# An antibody interface on S-adenosylmethionine decarboxylase proenzyme

An exposed strand edge offers backbone hydrogen bonds, but a binder that reaches for them must also accommodate the side chains around it. On this S-adenosylmethionine decarboxylase proenzyme from the Patescibacteria group, those surroundings mix flexible, charged residues with nonpolar patches.

Target sequence: MTGLSSPTIHHYVALVKLKSLDNSPAFIRKAAQKIIKSLALTVVKKTSHLFYPQGVTLAYILSESHLLIHTWPEFNTVHIDLVICSYRGMSEFESSVKSAFSKGNIVSARIKEVNFEK

Starting antibody Fv: VH: EVQLVESGGGLVQPGGSLRLSCAASGFTLTNAAMNWVRQAPGKGLEWVGEIYSYDGDVTTHYAESVKGRFTISRDDSKNSLYLQMNSLKTEDTAVYYCARRLIVIVTSNKPKPSDAPWGQGTTVTVSS VL: DIVMTQTPLSLSVTPGQPASISCKSSQSLLDLDGSSLLNWVLQKPGQSPQRLIYEASNRFSGVPDRFSGSGSGTDFTLKISRVEAEDVGVYYCMQIQSPDTFGQGTKLEIK

Here is the predicted structure of the unmutated complex.
């Protein structure tokens, strides 16, 4: 199974609403690093973009896929997209996201696993 | 069962201090959002402040009317929330409630959020 | 601060009849996912407040079906399809964006 068969894809997305989002690039990078550390992910390459007037996007190429974070500071909201080929559970993903953004005082988090199965 | 019980209310003179307690059962304060809300006699509800915590991070926010005078804290070993009230004014006279703020977590296959109870309230009277 | 304005401030209803309470916010409460950060709370006589509705339209566990919330953005409505004696009390709308603010309350009475 694990040898040469198609990879198992775990795709998680989260939309996190906060009372107050710190939209500084330094904070968002720190939040991303918390997620990466808590899920034991390996970064190959990273890039970022600062949108005028205000959004931040971070993109991490991981050894086994990617992590993307996009902020919507006008809504105090962060979108997180994680694709990995090794197993991390929904509860691990949820916990990592909540811990990374806890300083913003979480109001809600909508977290989904994207499945290709019918 | 999730429950909140306030205590520590009483009569105090203007300029005095008082500490309110809120004992939580059925959940832990270490991963919770907790509000203090007050109600002056014959008046509506007024938010006083909030303590939020998750994974060792703790934040507090206060209404402008109490900022600098009131402090929200907690004791994890007693699973208890506190409101330290200093420099009390007659307009601080109210019933004080602690309440768990709902945090809406929706996962792919997952049900409704947990209970977000209010305590029974404790009365603070500030008068000469 | 976001100002929450309720109408009416007092409502007297015959048992079994519907009731409707309006809440307007001074700023939009709409979130990116189309939800609105608006809650409804009831304080029955002599009791502490209890939660009815979150995100404008979702009932808390144990809240009867006769309570429904609707609206988005700045205009919200709480409806009771058939008022019962146990529904008396003061209804508050509340927003949680920052800082939290309540409407003035609507007192519901039975005639």
């Amino acid at each position: 199974m694990t040898g040469l068969s198609s990879p198992t894809i775990h795709h998680y997305v989260a939309l996190v609403k906060l009372k107050s989002l710190d939209n500084s690039p330094a904070f968002i990078r720190k939040a991303a690093q918390k997620i990466i550390k808590s899920l034991a992910l390996t970064v190959v390459k990273k890039t970022s973009h600062l949108f005028y007037p205000q959004g931040v996007t971070l993109a991490y190429i991981l050894s086994e896929s990617h992590l993307l974070i996009h902020t919507w500071p006008e809504f105090n909201t962060v979108h997180i997209d994680l694709v990995i080929c090794s197993y991390r559970g929904m509860s691990e993903f949820e916990s990592s996201v909540k811990s990374a953004f806890s300083k913003g005082n979480i109001v809600s988090a909508r977290i989904k696993e994207v499945n290709f199965e019918k | 069962e999730v429950q909140l019980v306030e205590s520590g209310g009483g009569l105090v003179q203007p300029g005095g201090s008082l500490r309110l307690s809120c004992a939580a059962s059925g959940f832990t304060l270490t991963n919770a959002a907790m509000n203090w809300v007050r109600q002056a006699p014959g008046k509506g509800l007024e938010w006083v402040g909030e303590i939020y915590s998750y994974d060792g991070d703790v934040t507090t926010h206060y209404a402008e009317s109490v900022k600098g005078r009131f402090t929200i804290s907690r004791d994890d070993s007693k699973n208890s929330l506190y409101l330290q009230m200093n420099s009390l004014k007659t307009e601080d006279t109210a019933v004080y409630y602690c309440a768990r703020r709902l945090i809406v977590i929706v996962t792919s296959n997952k049900p409704k959020p947990s209970d977000a109870p209010w305590g029974q309230g404790t009365t603070v009277t500030v008068s000469s | 601060d976001i100002v929450m304005t309720q109408t009416p401030l007092s409502l007297s209803v015959t048992p079994g009849q519907p009731a409707s309470i309006s809440c307007k916010s001074s700023q939009s409460l709409l979130d990116l996912d189309g939800s609105s950060l608006l809650n409804w709370v009831l304080q029955k006589p002599g009791q502490s407040p209890q939660r009815l509705i979150y995100e404008a339209s979702n009932r808390f566990s144990g809240v009867p079906d006769r309570f429904s919330g609707s609206g988005s953005g700045t205009d919200f409505t709480l409806k009771i399809s058939r008022v019962e004696a146990e529904d008396v009390g003061v209804y508050y709308c509340m927003q949680i964006q920052s800082p939290d603010t309540f409407g003035q309350g609507t007192k519901l009475e039975i005639k």

Binder residues are marked HC (heavy chain) or LC (light chain), unmarked residues belong to the target, and numbering is sequential along each chain. Each mutant is compared with the parent, the best design at that point. Computation, not experiment, underlies every structure and every reported effect on binding.

## The light chain beside K17 and K19

Carrying LC Q97D, the binder is predicted to attach far less firmly. LC Q97 only grazes K19, and the mutant cannot be placed reliably on the target. An acid near a lysine looks attractive, and the contacts do not explain the loss.

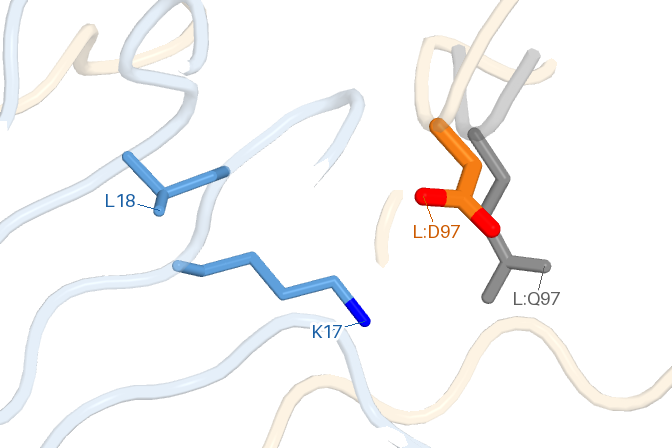
LC Q97D overlaid on the parent's pose near K17 and L18, with the old side chain gray, the new one orange and target residues blue. In every panel, a dashed line is a polar contact in that particular model; the text follows the consensus of the predictions, so the two can differ.

With LC D31N on the binder, computed affinity falls far below the parent's. Asparagine still rests against K17 but cannot form aspartate's salt bridge, and the LC I96 backbone loses its hydrogen bond to K19. Either loss may contribute.

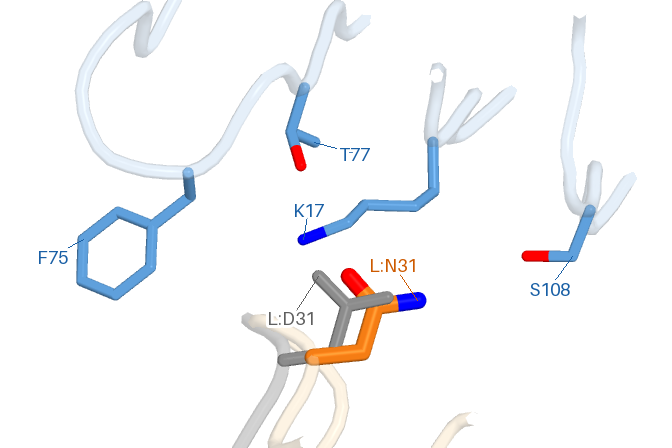
LC D31N with K17, F75, T77 and S108.

## CDR-H3 along the strand edge and helix

HC K112R is expected to favor complex formation, and this mutant becomes the parent. The lysine has no persistent partner, whereas arginine forms a salt bridge with E94. Its longer reach and broad guanidinium group plausibly outweigh the accompanying loss of contact between HC I103 and I106.

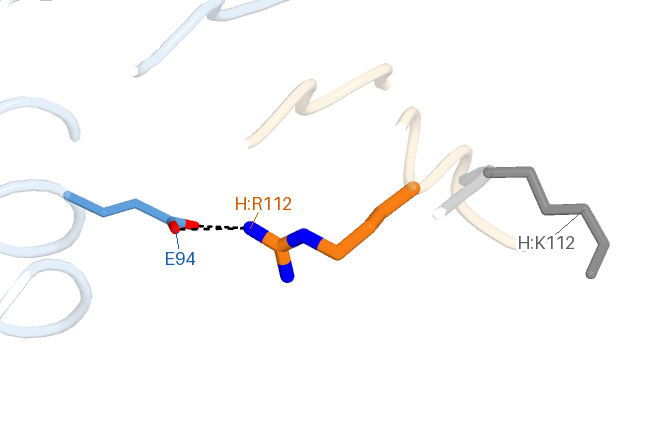
HC K112R with E94.

In the model, HC S108N seems to help binding, and it too is carried forward. Both residues make a backbone-to-backbone hydrogen bond with I111, but asparagine adds a hydrogen bond to the E113 backbone. This probably secures the end of the paired strands.

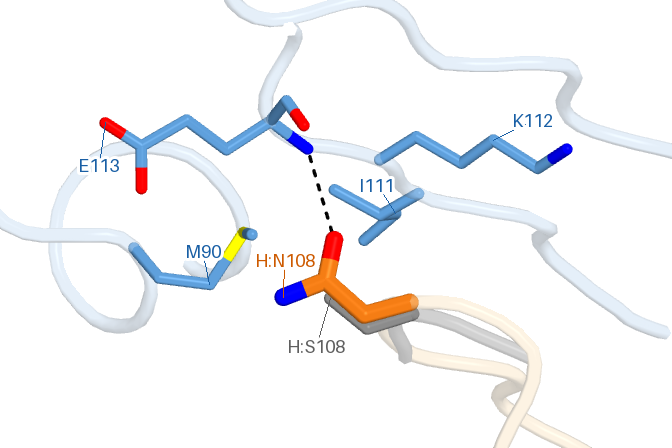
HC S108N with M90, I111, K112 and E113.

## The paired strands and their flanking loops

The HC Y54A+V106T mutant's predicted affinity decreases sharply. The tyrosine lies across K98, S99 and S102, whereas alanine contacts only K103. HC T106 keeps valine's backbone bond to A109 but loses the one to I111 and the packing against R110. Polar contacts gained with K34 and K17 apparently cannot compensate, and neither mutation can be blamed alone.

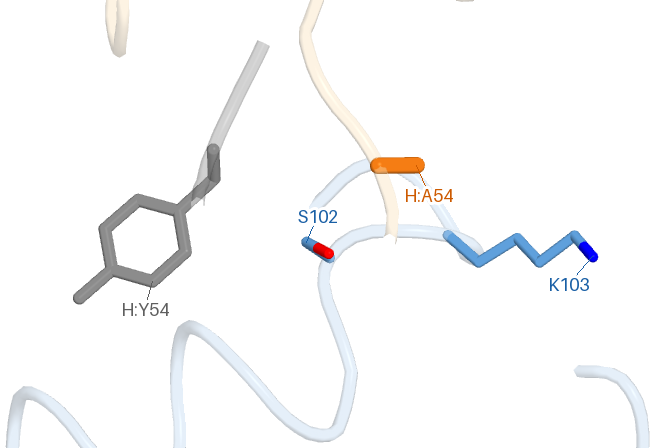
HC Y54A with S102 and K103, the parent overlaid on the mutant's pose.

Carrying HC T107I + LC D31Q, the binder is predicted to attach more firmly, and both mutations enter the parent. Isoleucine retains threonine's contact with M90 and also reaches I111, a good nonpolar match. Glutamine replaces the K17 salt bridge with a hydrogen bond that the shorter asparagine does not make, so a polar link may suffice there without a charge. Elsewhere, HC I103 regains I106 while HC I105 leaves A109. The gain belongs to the pair, since neither mutation is tested alone.

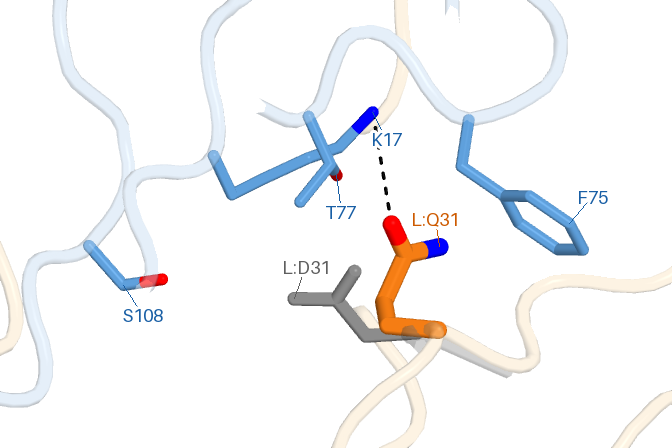
LC D31Q with K17, F75, T77 and S108.

LC L30P is expected to leave complex formation essentially unaffected, and the parent stands. Proline sits against F75, which leucine only brushes, and HC E50 gains a salt bridge to K19. However, LC D33 stops packing against R110, so the changes may cancel.

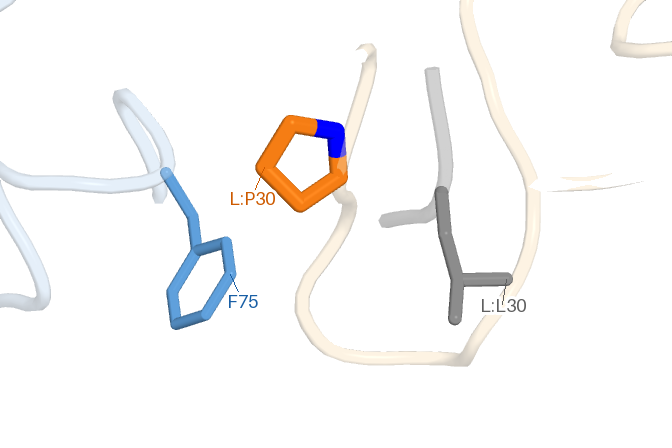
LC L30P with F75.

In the model, HC N108Y seems to hurt binding badly. Tyrosine keeps the backbone bond to I111 and lies against M90, K112 and E113, but forfeits the hydrogen bond to E113. Farther away, HC E50 trades N105 for K19, and HC Y52 leaves S102 and I106. The ring may be accommodated only at a cost to the wider interface.

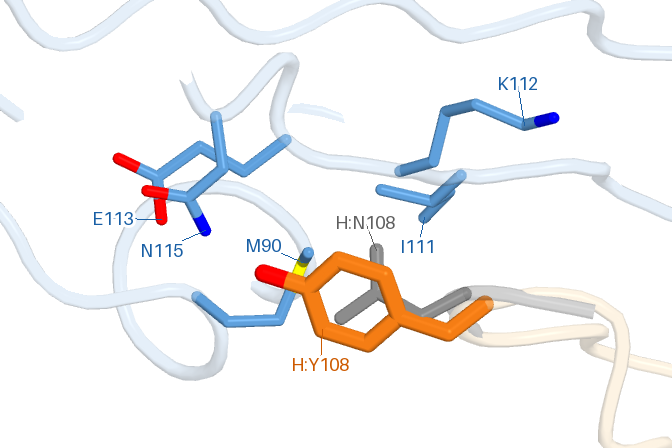
HC N108Y with M90, I111, K112, E113 and N115.

## Heavy-chain contacts across CDR-H3 and CDR-H2

The HC L102Y mutant's computed affinity is about the same as the parent's, and the mutation is not kept. Leucine and tyrosine both merely skim V107, suggesting that this side chain contributes little to the interface.

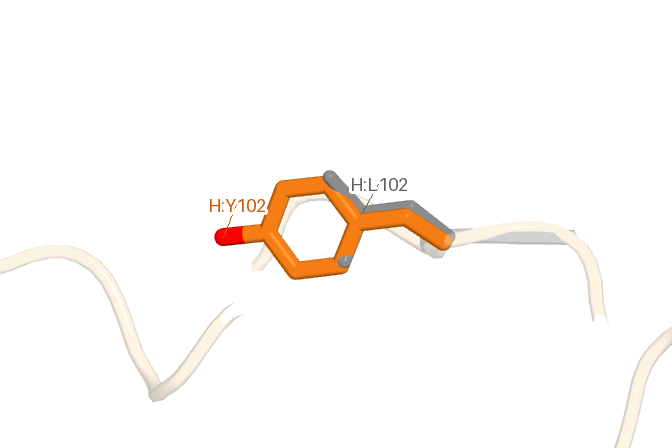
HC L102Y, with no target residue close enough to be drawn.

Carrying HC E50T, the binder is predicted to hold the target far less firmly. Glutamate hydrogen-bonds to N105, whereas the shorter threonine finds no lasting partner. The binder shifts, separating HC D57 from K34 and removing packing at S99 and K103. The glutamate may therefore help position the whole of CDR-H2.

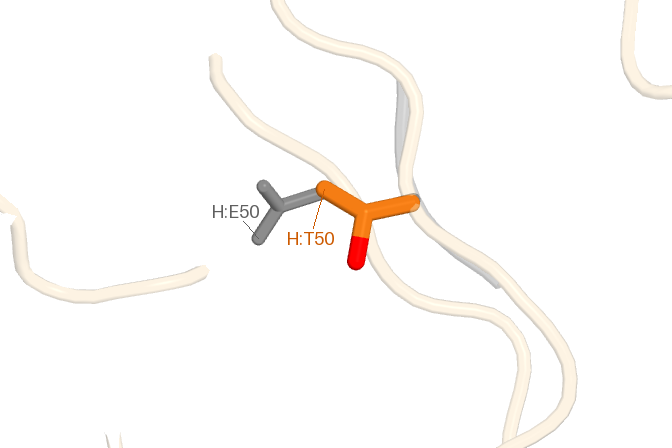
HC E50T, the parent overlaid on the mutant's pose, with no target residue close enough to be drawn.

With HC N108M on the binder, modelled affinity drops far below the parent's. No dependable binding geometry emerges to compare with asparagine's bonds to I111 and E113. Taken with the tyrosine result, this suggests that the position suits a compact polar side chain.

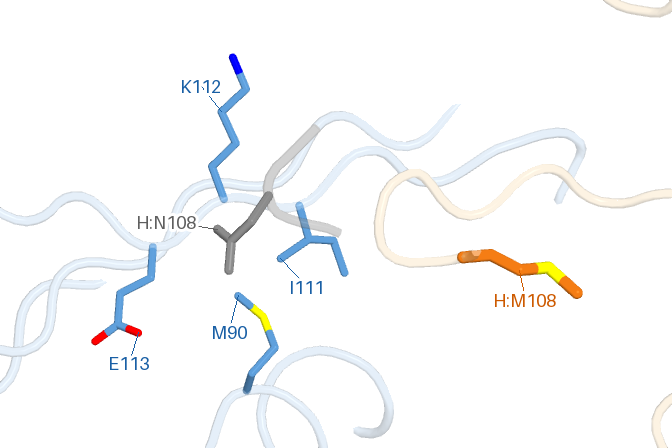
HC N108M overlaid on the parent's pose near M90, I111, K112 and E113.

HC D57S is expected to make little difference to complex formation and is not adopted. Serine preserves the hydrogen bond to S102 but gives up the K34 salt bridge and the packing against S102 and K103. Those contacts appear dispensable, perhaps because water competes well for exposed charges.

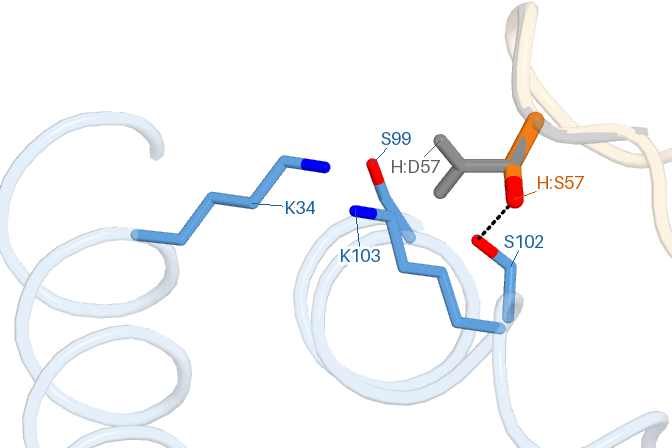
HC D57S with K34, S99, S102 and K103.

## The strand edge and neighboring aromatic patch

In the model, HC V104S+I105W seems to weaken binding greatly. In the parent, HC V104 pairs with the backbones of V107 and A109 while HC I105 leans on K98; the mutant's placement is uncertain. Losing two β-branched residues, which favor an extended backbone, may undermine the pairing, though their effects cannot be separated.

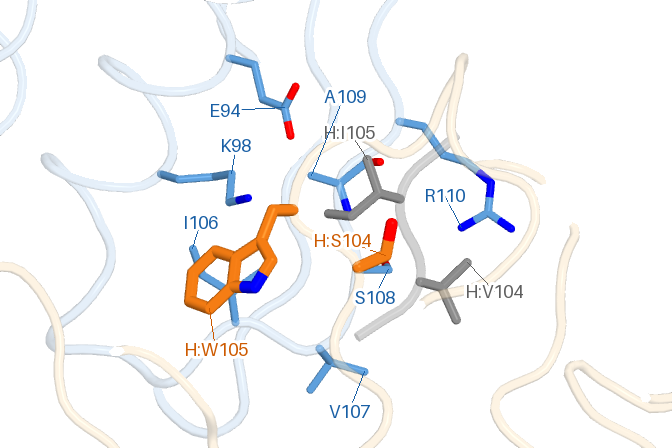
HC V104S+I105W overlaid on the parent's pose near E94, K98 and I106 through R110.

The HC V106L+N108S mutant's predicted affinity decreases steeply. Leucine touches M90 and I111 but lacks valine's backbone bonds to A109 and I111, and serine retains neither of asparagine's bonds. The same serine pairs with I111 in the starting design, which hints that leucine disturbs the strand, although leucine is not tested alone.

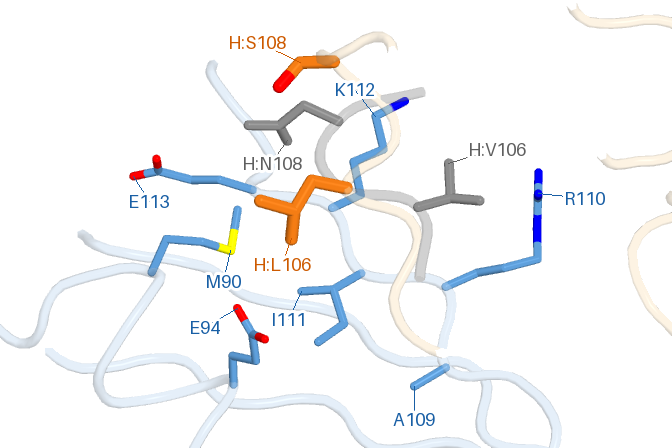
HC V106L+N108S with M90, E94 and A109 through E113.

Carrying LC L32N, the binder is predicted to attach much more weakly. Leucine nestles against W72, F75 and T77, whereas asparagine makes only glancing contact with L15 and T77. CDR-H2 also rearranges, losing contacts with S102, N105 and I106. Although similar in size, the polar amide is probably a poor match for this aromatic patch.

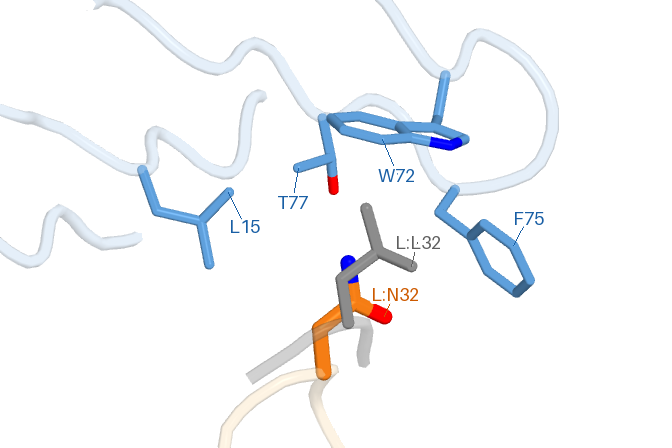
LC L32N with L15, W72, F75 and T77.

## The complete interface

The best design carries HC T107I+S108N+K112R and LC D31Q. It is predicted to bind far better than the starting Fv, with a confidently modelled interface.

Final sequence: VH: EVQLVESGGGLVQPGGSLRLSCAASGFTLTNAAMNWVRQAPGKGLEWVGEIYSYDGDVTTHYAESVKGRFTISRDDSKNSLYLQMNSLKTEDTAVYYCARRLIVIVINNKPRPSDAPWGQGTTVTVSS VL: DIVMTQTPLSLSVTPGQPASISCKSSQSLLQLDGSSLLNWVLQKPGQSPQRLIYEASNRFSGVPDRFSGSGSGTDFTLKISRVEAEDVGVYYCMQIQSPDTFGQGTKLEIK

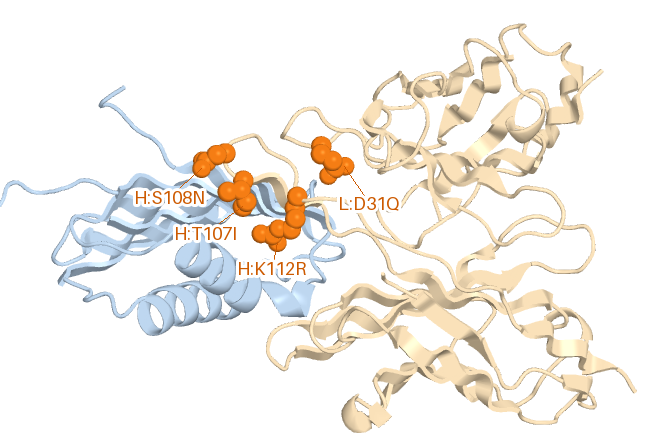
The final complex, with the target pale blue, the binder pale orange and side chains that differ from the start as orange spheres.

The predictions favor a CDR-H3 that pairs with the target strand from V107 to I111 through the backbones of HC V104, HC V106 and HC N108. The preferred pattern is β-branched, nonpolar residues from HC 104 to HC 107, although that evidence comes from double mutants. Single mutations support asparagine at HC 108 for the E113 backbone and arginine at HC 112 for E94.

On the flanks, the predictions favor glutamate at HC 50 for N105 and a hydrophobic residue at LC 32 for W72 and F75. More tentatively, they favor an aromatic ring at HC 54 against the helix and a side chain at LC 31 that forms a salt bridge or hydrogen bond with K17. LC 30, HC 57 and HC 102 each tolerate the one replacement examined. The predictions argue against bulky residues at HC 108, aspartate at LC 97, and mutations that gain local packing at the expense of hydrogen bonds to the target's strand.